Scientist: The target is a putative pre-16S rRNA nuclease from Armatimonadota: MRIAALDYGAKRVGVAVANTELGIPLPAGILPNDLEQIVNWLQRENIERVVVGAPYLMWGEKGERVQEIERFAESLSQRLGIPVELLDERLTTIEAERRLRESNARCAKRKQAVDAVAAALLLEIYLRRLGI

The starting design is a 94-residue minibinder: DLLERLRRLLEIIEDIDDPEEEIRRGAIAARVALEILEDGDYPFDPDRPILREFLESFIERSDDPDDPAARDELYFFKRFVRRSYAAILRIARQ

The two are predicted to dock like this:
């Protein structure tokens, strides 16, 4: 099974892909935040399930960004006809979040350059939750 | 023999206490991994285009070993090599 993770951003979306036979995510690039381009990319790559990171507020509240991500995920699922799941980023391990922070913390340019790596970290967490 | 080629990659990507040298060794291993893909020896066909693009990106980023993206990509590359070896070894023993 081929699974993609999306690190959803306002202008760009980081992408990572894994197959469940190996269970190792690979950073796969950056896409514009454009539903048509994202759908076309996922179809070309034969993706069978999508995971999108969701930055819930600390007490489980949905901010405006999470509501936007939910609408995006619904549109994506309808267009692709495949499961699209949200991954609650509060459920990520402290260690995985620490790795993401370390890769992004040194400068603003670095944060933008590692969106695909962020997606790969999200996908790694998701696969561990499945026992892969 | 694919198992032997992967075993050699494992030796090159061995963890060491020198991050700059790890990036350099990782780039060497990534070039070998590209050769394995070009030869058609890697059996997981759906991964080939993404794996190729990932390896090329990592090799490019490895020119700056202080780039944290290079270190993050090295992390995923090492895990990919280790898991590929284990998976192919399991298949060969059946």
């Amino acid at each position: 099974m081929r699974i993609a993770a999306l690190d959803y951003g306002a202008k760009r979306v980081g992408v990572a892909v894994a197959n469940t036979e190996l269970g190792i995510p690979l950073p796969a690039g950056i896409l514009p935040n454009d539903l048509e381009q994202i759908v076309n990319w996922l179809q070309r790559e034969n993706i069978e399930r999508v995971v999108v990171g969701a930055p819930y507020l600390m007490w489980g509240e949905k901010g405006e960004r999470v509501q936007e991500i939910e609408r995006f995920a619904e549109s994506l699922s309808q267009r692709l006809g495949i499961p699209v799941e949200l991954l609650d980023e509060r459920l990520t391990t402290i260690e995985a979040e620490r790795r993401l922070r370390e890769s992004n913390a040194r400068c603003a340019k670095r944060k933008q350059a590692v969106d695909a790596v962020a997606a790969a970290l999200l996908l790694e967490i998701y696969l561990r939750r499945l026992g892969i | 023999d694919l198992l032997e080629r992967l075993r050699r990659l494992l030796e090159i990507i061995e963890d060491i206490d020198d991050p700059e040298e790890e990036i350099r060794r990782g780039a060497i291993a990534a070039r070998v991994a590209l050769e394995i893909l070009e030869d058609g020896d890697y059996p997981f066909d759906p991964d080939r285009p993404i794996l190729r693009e990932f390896l090329e990106s990592f090799i490019e980023r490895s020119d700056d070993p202080d780039d944290p993206a290079a270190r993050d990509e090295l992390y995923f590359f090492k895990r990919f090599v280790r898991r590929s070896y284990a998976a192919i070894l399991r298949i060969a023993r059946q």

How does it sit?

Colleague: All structures and outcomes here are computed, not measured. The binder's helix 3 lays Ile50, Leu51 and Phe54 against target strands, and the preceding loop rests Phe44 on the target's Glu21 and Leu22. From helix 4, Phe76 covers the target's Pro25, Pro27, Ala120 and Leu121, while Arg79 pairs with its Glu124. Each edit is made on the best design so far, the template.

Scientist: Would Glu73→Tyr hurt the binder's grip?

Colleague: No, it is predicted to improve it greatly. In helix 4, glutamate only grazes the target's Val117, whereas tyrosine packs against Val117 and Pro27. A ring probably suits that nonpolar patch better than a charge. The binder's Asp72 also trades a hydrogen bond to target Ser103 for a salt bridge with Arg101. This variant becomes the template.

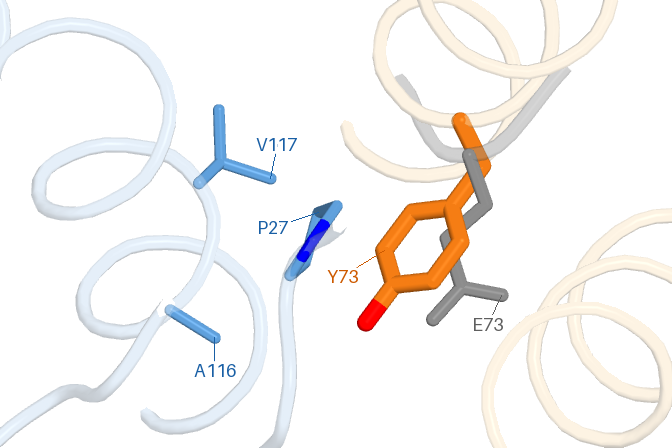
Glu73→Tyr by Pro27, Ala116 and Val117, with the old side chain gray, the new one orange and target residues blue. These views use one predicted model apiece and draw its polar contacts as dashes; the description keeps to bonds found in a majority of the models.

Scientist: Does Phe54→Glu make the binder stick better?

Colleague: No, predicted binding is far worse. Phenylalanine lies against the target's Leu26 and Pro27; with glutamate, no reliable pose emerges. A charge plausibly fits that greasy surface poorly.

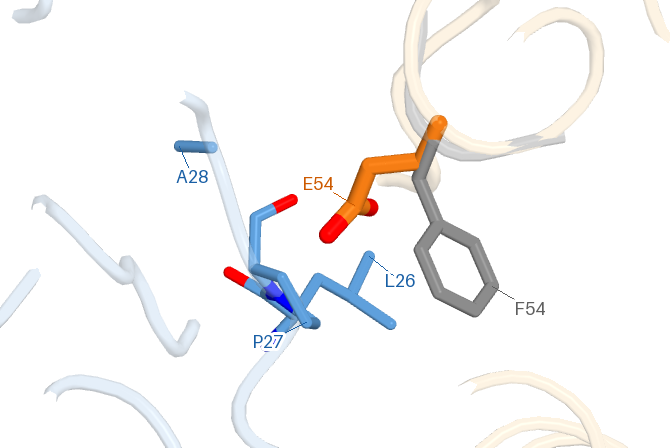
Phe54→Glu, overlaid on the earlier pose, by target Leu26, Pro27 and Ala28.

Scientist: Does Arg48→Gln render the binder less effective?

Colleague: No, about equally effective, as modelled. This helix 3 arginine touches the target's Arg2, positive against positive. Glutamine removes the repulsion but also the contact, which may cancel out. The template keeps arginine.

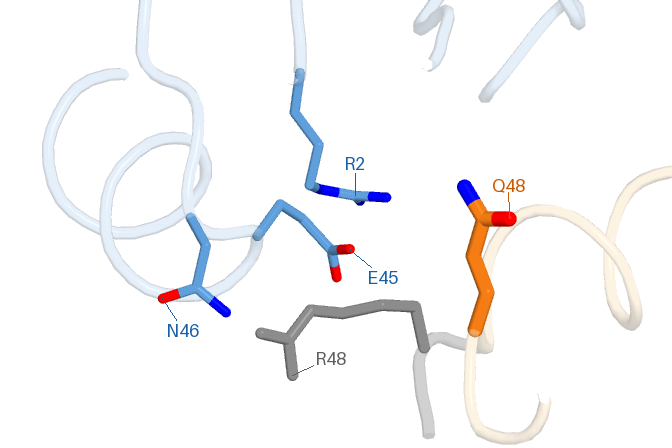
Arg48→Gln near target Arg2, Glu45 and Asn46.

Scientist: How would you categorise Arg83→Tyr?

Colleague: Affinity-reducing, in the prediction. From helix 4, arginine hydrogen-bonds to the backbone of the target's Leu22 and packs on Ile24. Tyrosine keeps only the packing. Salt bridges from binder Asp64 and Asp72 to target Arg110 and Arg101, respectively, also disappear.

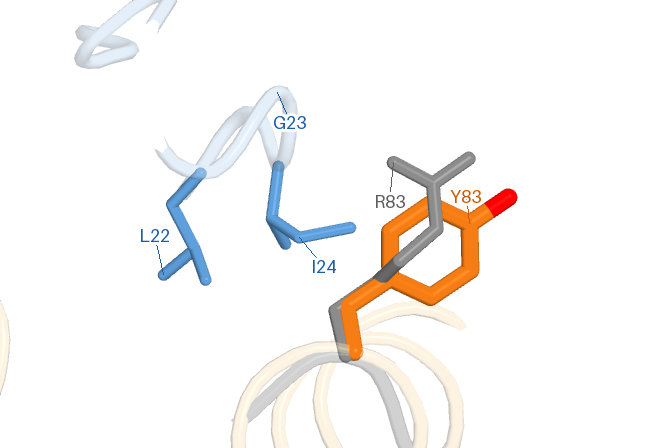
Arg83→Tyr beside target Leu22, Gly23 and Ile24.

Scientist: Is binding better after Phe76→Arg, or not?

Colleague: It is predicted to be worse. Arginine gains a salt bridge with the target's Glu124 and a hydrogen bond to Pro25's backbone, but stops packing on Pro25 and Leu121. Binder Tyr75 also loses its hydrogen bond to Glu124. The new polar contacts apparently cannot replace the ring.

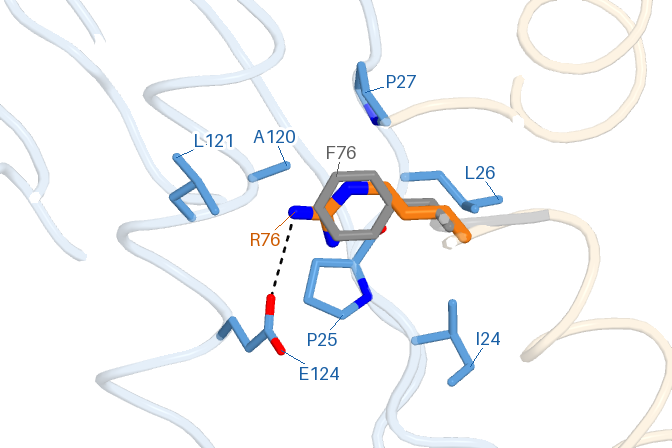
Phe76→Arg among target Pro25, Pro27, Ala120, Leu121 and Glu124.

Scientist: Would Phe54→Ile hurt the grip?

Colleague: Yes, it should weaken severely, according to the prediction. Isoleucine yields no dependable placement, so being hydrophobic seems insufficient to replace the ring on the target's Leu26 and Pro27.

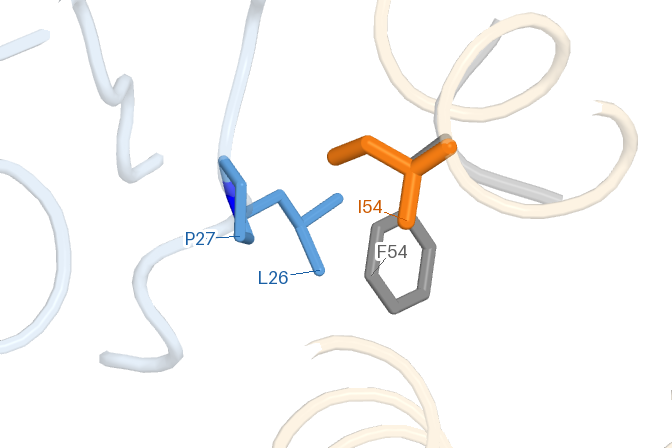
Phe54→Ile, overlaid on the earlier pose, by target Leu26 and Pro27.

Scientist: Does Phe54→Trp make it stick better?

Colleague: No, computed binding is much worse. The complex again becomes uncertain, though tryptophan is aromatic. Its larger ring system may not fit where phenylalanine does.

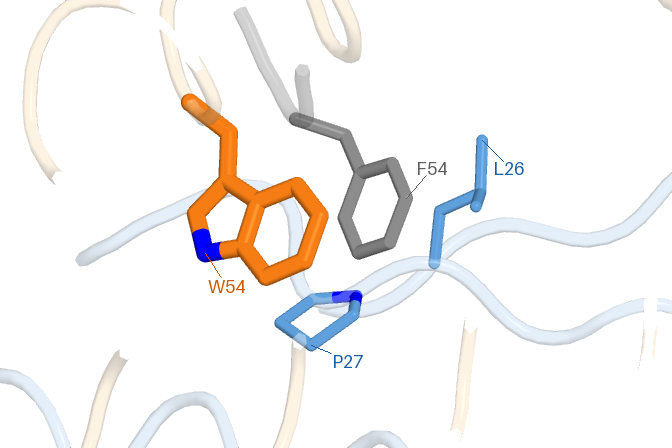
Phe54→Trp beside target Leu26 and Pro27.

Scientist: Does Phe44→Ser make the binder less effective?

Colleague: Yes, far less, as predicted. The loop's phenylalanine rests on the target's Glu21 and Leu22, and with small, polar serine the binder finds no convincing position. That ring may anchor this edge of the interface.

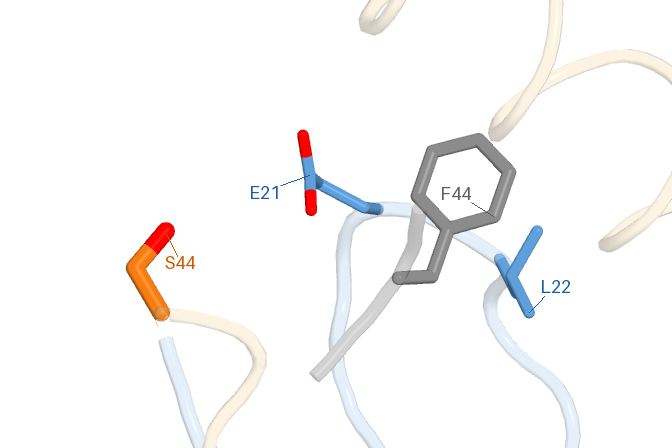
Phe44→Ser, overlaid on the earlier pose, by target Glu21 and Leu22.

Scientist: Which category does Arg83→Trp fall into?

Colleague: Strongly affinity-reducing, by prediction. Tryptophan keeps the hydrogen bond to the target's Leu22 and packs more broadly, on Glu21, Leu22 and Ile24, so local contacts don't explain the drop. As with tyrosine, the binder's Asp64 and Asp72 lose their salt bridges; perhaps a ring here shifts its seating.

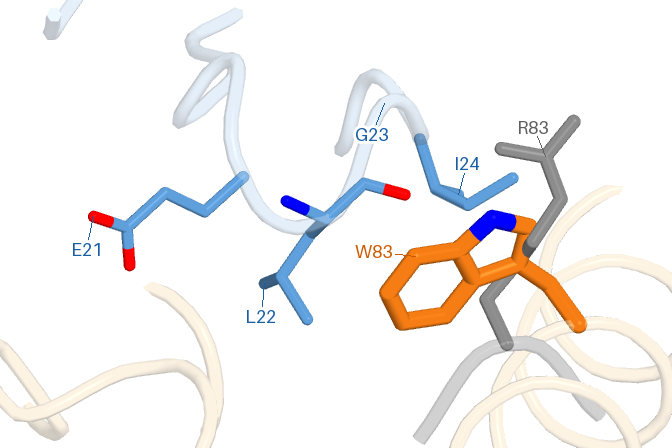
Arg83→Trp along target Glu21 through Ile24.

Scientist: Is binding better after Phe76→Trp?

Colleague: No, it is expected to be far worse. Tryptophan keeps phenylalanine's partners and adds the target's Glu124. However, binder Tyr73 leaves target Pro27, and binder Arg61 and Asp64 lose target Ala113 and Arg110. The extra bulk may displace neighbouring contacts.

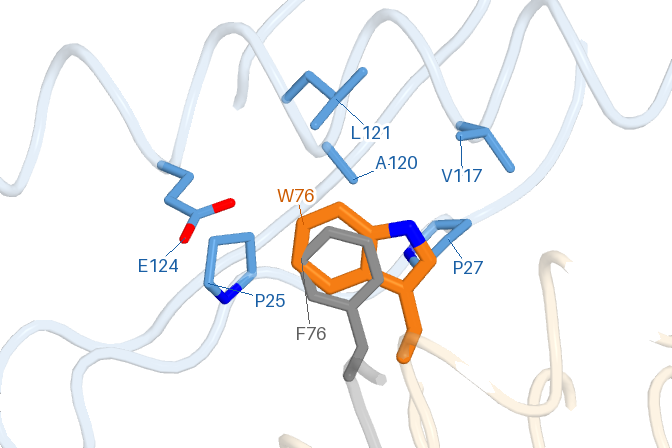
Phe76→Trp among target Pro25, Pro27, Ala120, Leu121 and Glu124.

Scientist: Would Phe76→Leu hurt the grip?

Colleague: Yes, it is predicted to weaken. Leucine retains the target's Pro27 and Ala120 and reaches Val117, but gives up Pro25 and Leu121. It seems too small to span the site.

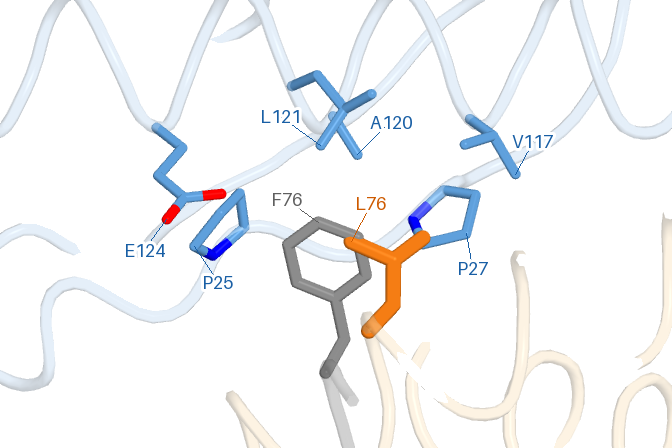
Phe76→Leu among target Pro25, Pro27, Val117, Ala120 and Leu121.

Scientist: Does Ala87→Val make the binder stick better?

Colleague: Yes, predicted binding improves. Further along helix 4, alanine hardly reaches the target's Leu22, while valine packs against it, probably filling a small nonpolar gap. Binder Phe80 also gains target Leu26, and binder Glu60 and Arg61 make new contacts with target Lys109. The template now carries Tyr73 and Val87.

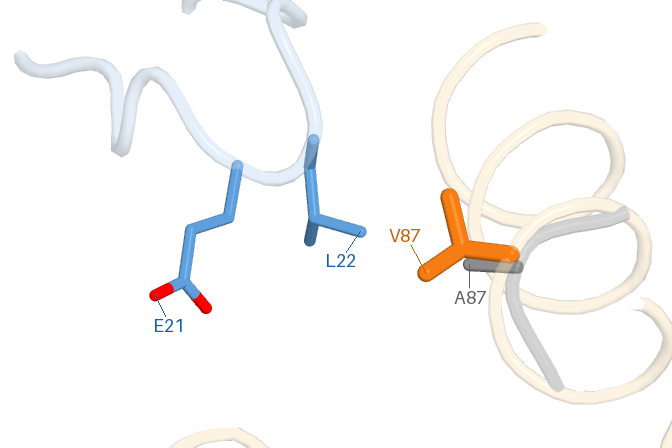
Ala87→Val beside target Glu21 and Leu22.

Scientist: On this template, does Phe76→Leu render the binder less effective?

Colleague: Yes, much less, as modelled. Leucine holds only the target's Pro27 and Ala120, again missing Pro25 and Leu121, and binder Phe80 loses its new contact with target Leu26. Val87 does not make up for the missing ring.

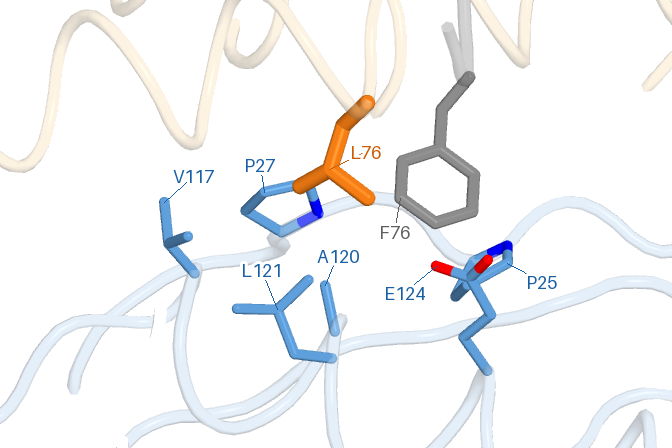
Phe76→Leu in the Val87 template, among target Pro25, Pro27, Ala120 and Leu121.

Scientist: How would you categorise Phe54→Leu?

Colleague: Sharply affinity-reducing, as computed. Leucine still touches the target's Leu26 and Pro27, so the immediate partners don't account for it. Further along helix 3, Glu60 and Arg61 lose their hold on target Lys109. Phenylalanine's particular shape may help seat that helix.

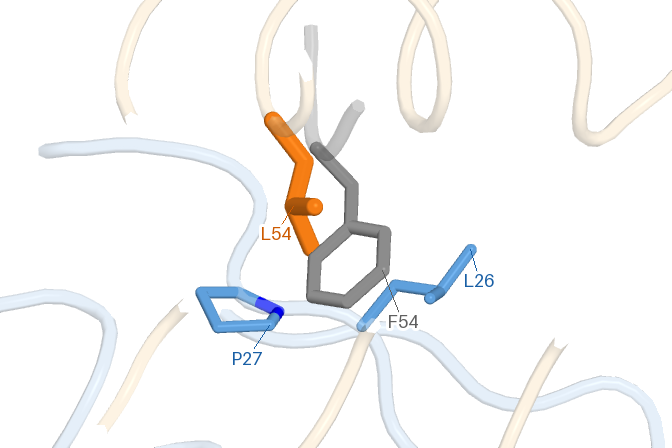
Phe54→Leu against target Leu26 and Pro27.

Scientist: Is binding better after Ile50→Trp, or not?

Colleague: Not better; the prediction is essentially unchanged. Tryptophan keeps isoleucine's contacts with the target's Val17, Trp41 and Glu45, adding Leu26 and a backbone hydrogen bond to Glu45. The site appears to have room for bulk without rewarding it. Ile50 stays.

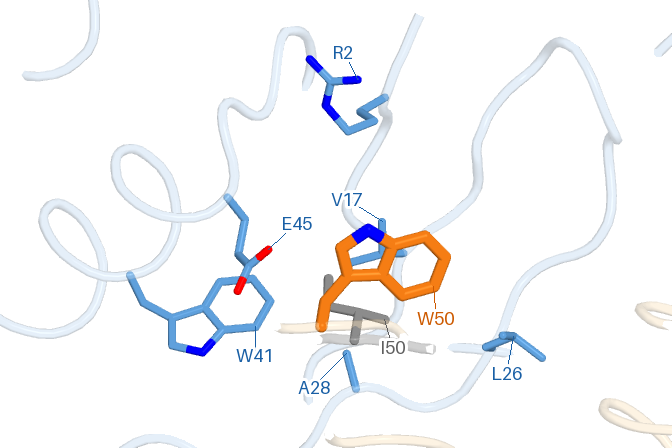
Ile50→Trp among target Val17, Leu26, Trp41 and Glu45.

Scientist: Would Asp67→Glu hurt the grip?

Colleague: No, predicted binding holds steady. This loop aspartate already touches the target's Arg110, and the longer glutamate adds a salt bridge. That may offer little because binder Asp64 already pairs with Arg110. The edit is not kept.

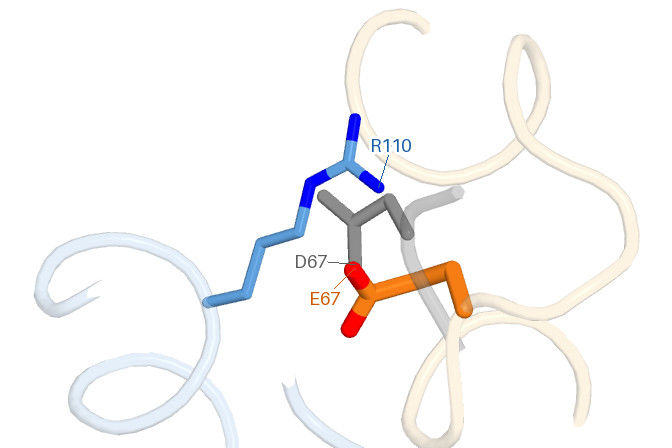
Asp67→Glu beside target Arg110.

Scientist: Does Pro46→Gln make it stick better?

Colleague: Yes, modelled binding improves. At the start of helix 3, proline has no lasting contact with the target. Glutamine packs against the target's Arg2 and Asn46 and makes a backbone hydrogen bond to Arg2. Binder Asp47 and Ile50 also gain packing on target Asn19 and Ala28. Replacing rigid proline may let this end settle closer. Gln46 joins the template.

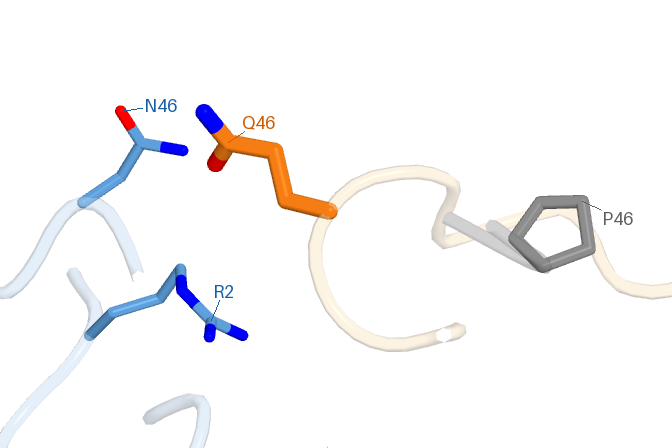
Pro46→Gln by target Arg2 and Asn46, with the old binder overlaid on the new pose.

Scientist: Does Ile91→Arg render the binder less effective?

Colleague: No, it is expected to be about as effective. Near the end of helix 4, isoleucine makes no consistent target contact. Arginine forms a salt bridge with the target's Glu21, while binder Gln46 loses target Asn46. A peripheral charge pair may be worth little in water. Ile91 remains.

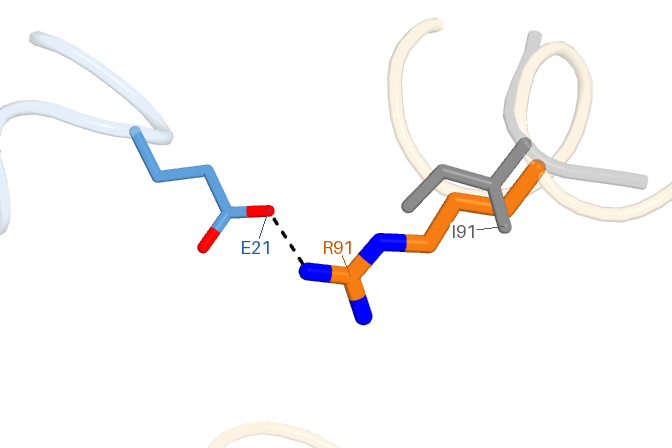
Ile91→Arg near target Glu21.

Scientist: Which design is best overall?

Colleague: The one with Pro46→Gln + Glu73→Tyr + Ala87→Val, which has a confidently modelled interface and is predicted to bind far better than the start: DLLERLRRLLEIIEDIDDPEEEIRRGAIAARVALEILEDGDYPFDQDRPILREFLESFIERSDDPDDPAARDYLYFFKRFVRRSYAVILRIARQ

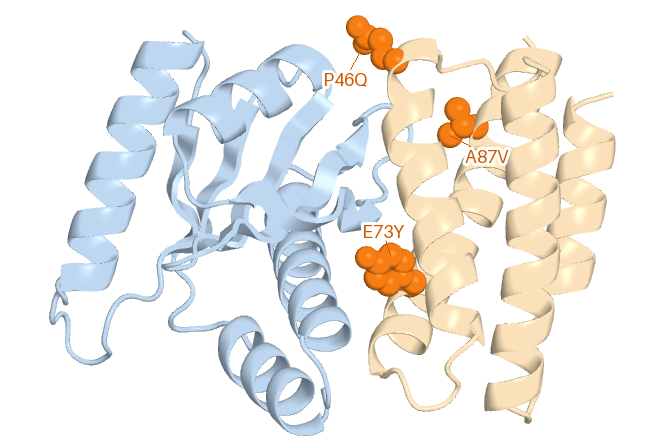
The final complex, with the target pale blue, the binder pale orange and the changed side chains as orange spheres.

Scientist: What does this target want from a binder?

Colleague: The predictions favor closely fitted nonpolar cover over its stretch from Leu22 to Pro27 and the neighbouring helix. That means phenylalanine at binder positions 54 and 76, where smaller, larger and charged replacements all fare worse, and keeping Phe44, tested only against serine. Tyr73 extends the cover to target Val117, and Val87 adds packing on target Leu22.

Around that core, they favor glutamine over proline at binder position 46, arginine at 83, and isoleucine or tryptophan at 50. Preserve the salt bridges from binder Glu60, Asp64 and Asp72 to target Lys109, Arg110 and Arg101, since several weaker variants lose one or more. Avoid charge on the nonpolar patch and aromatic rings at 83, and expect little from extra salt bridges at the rim.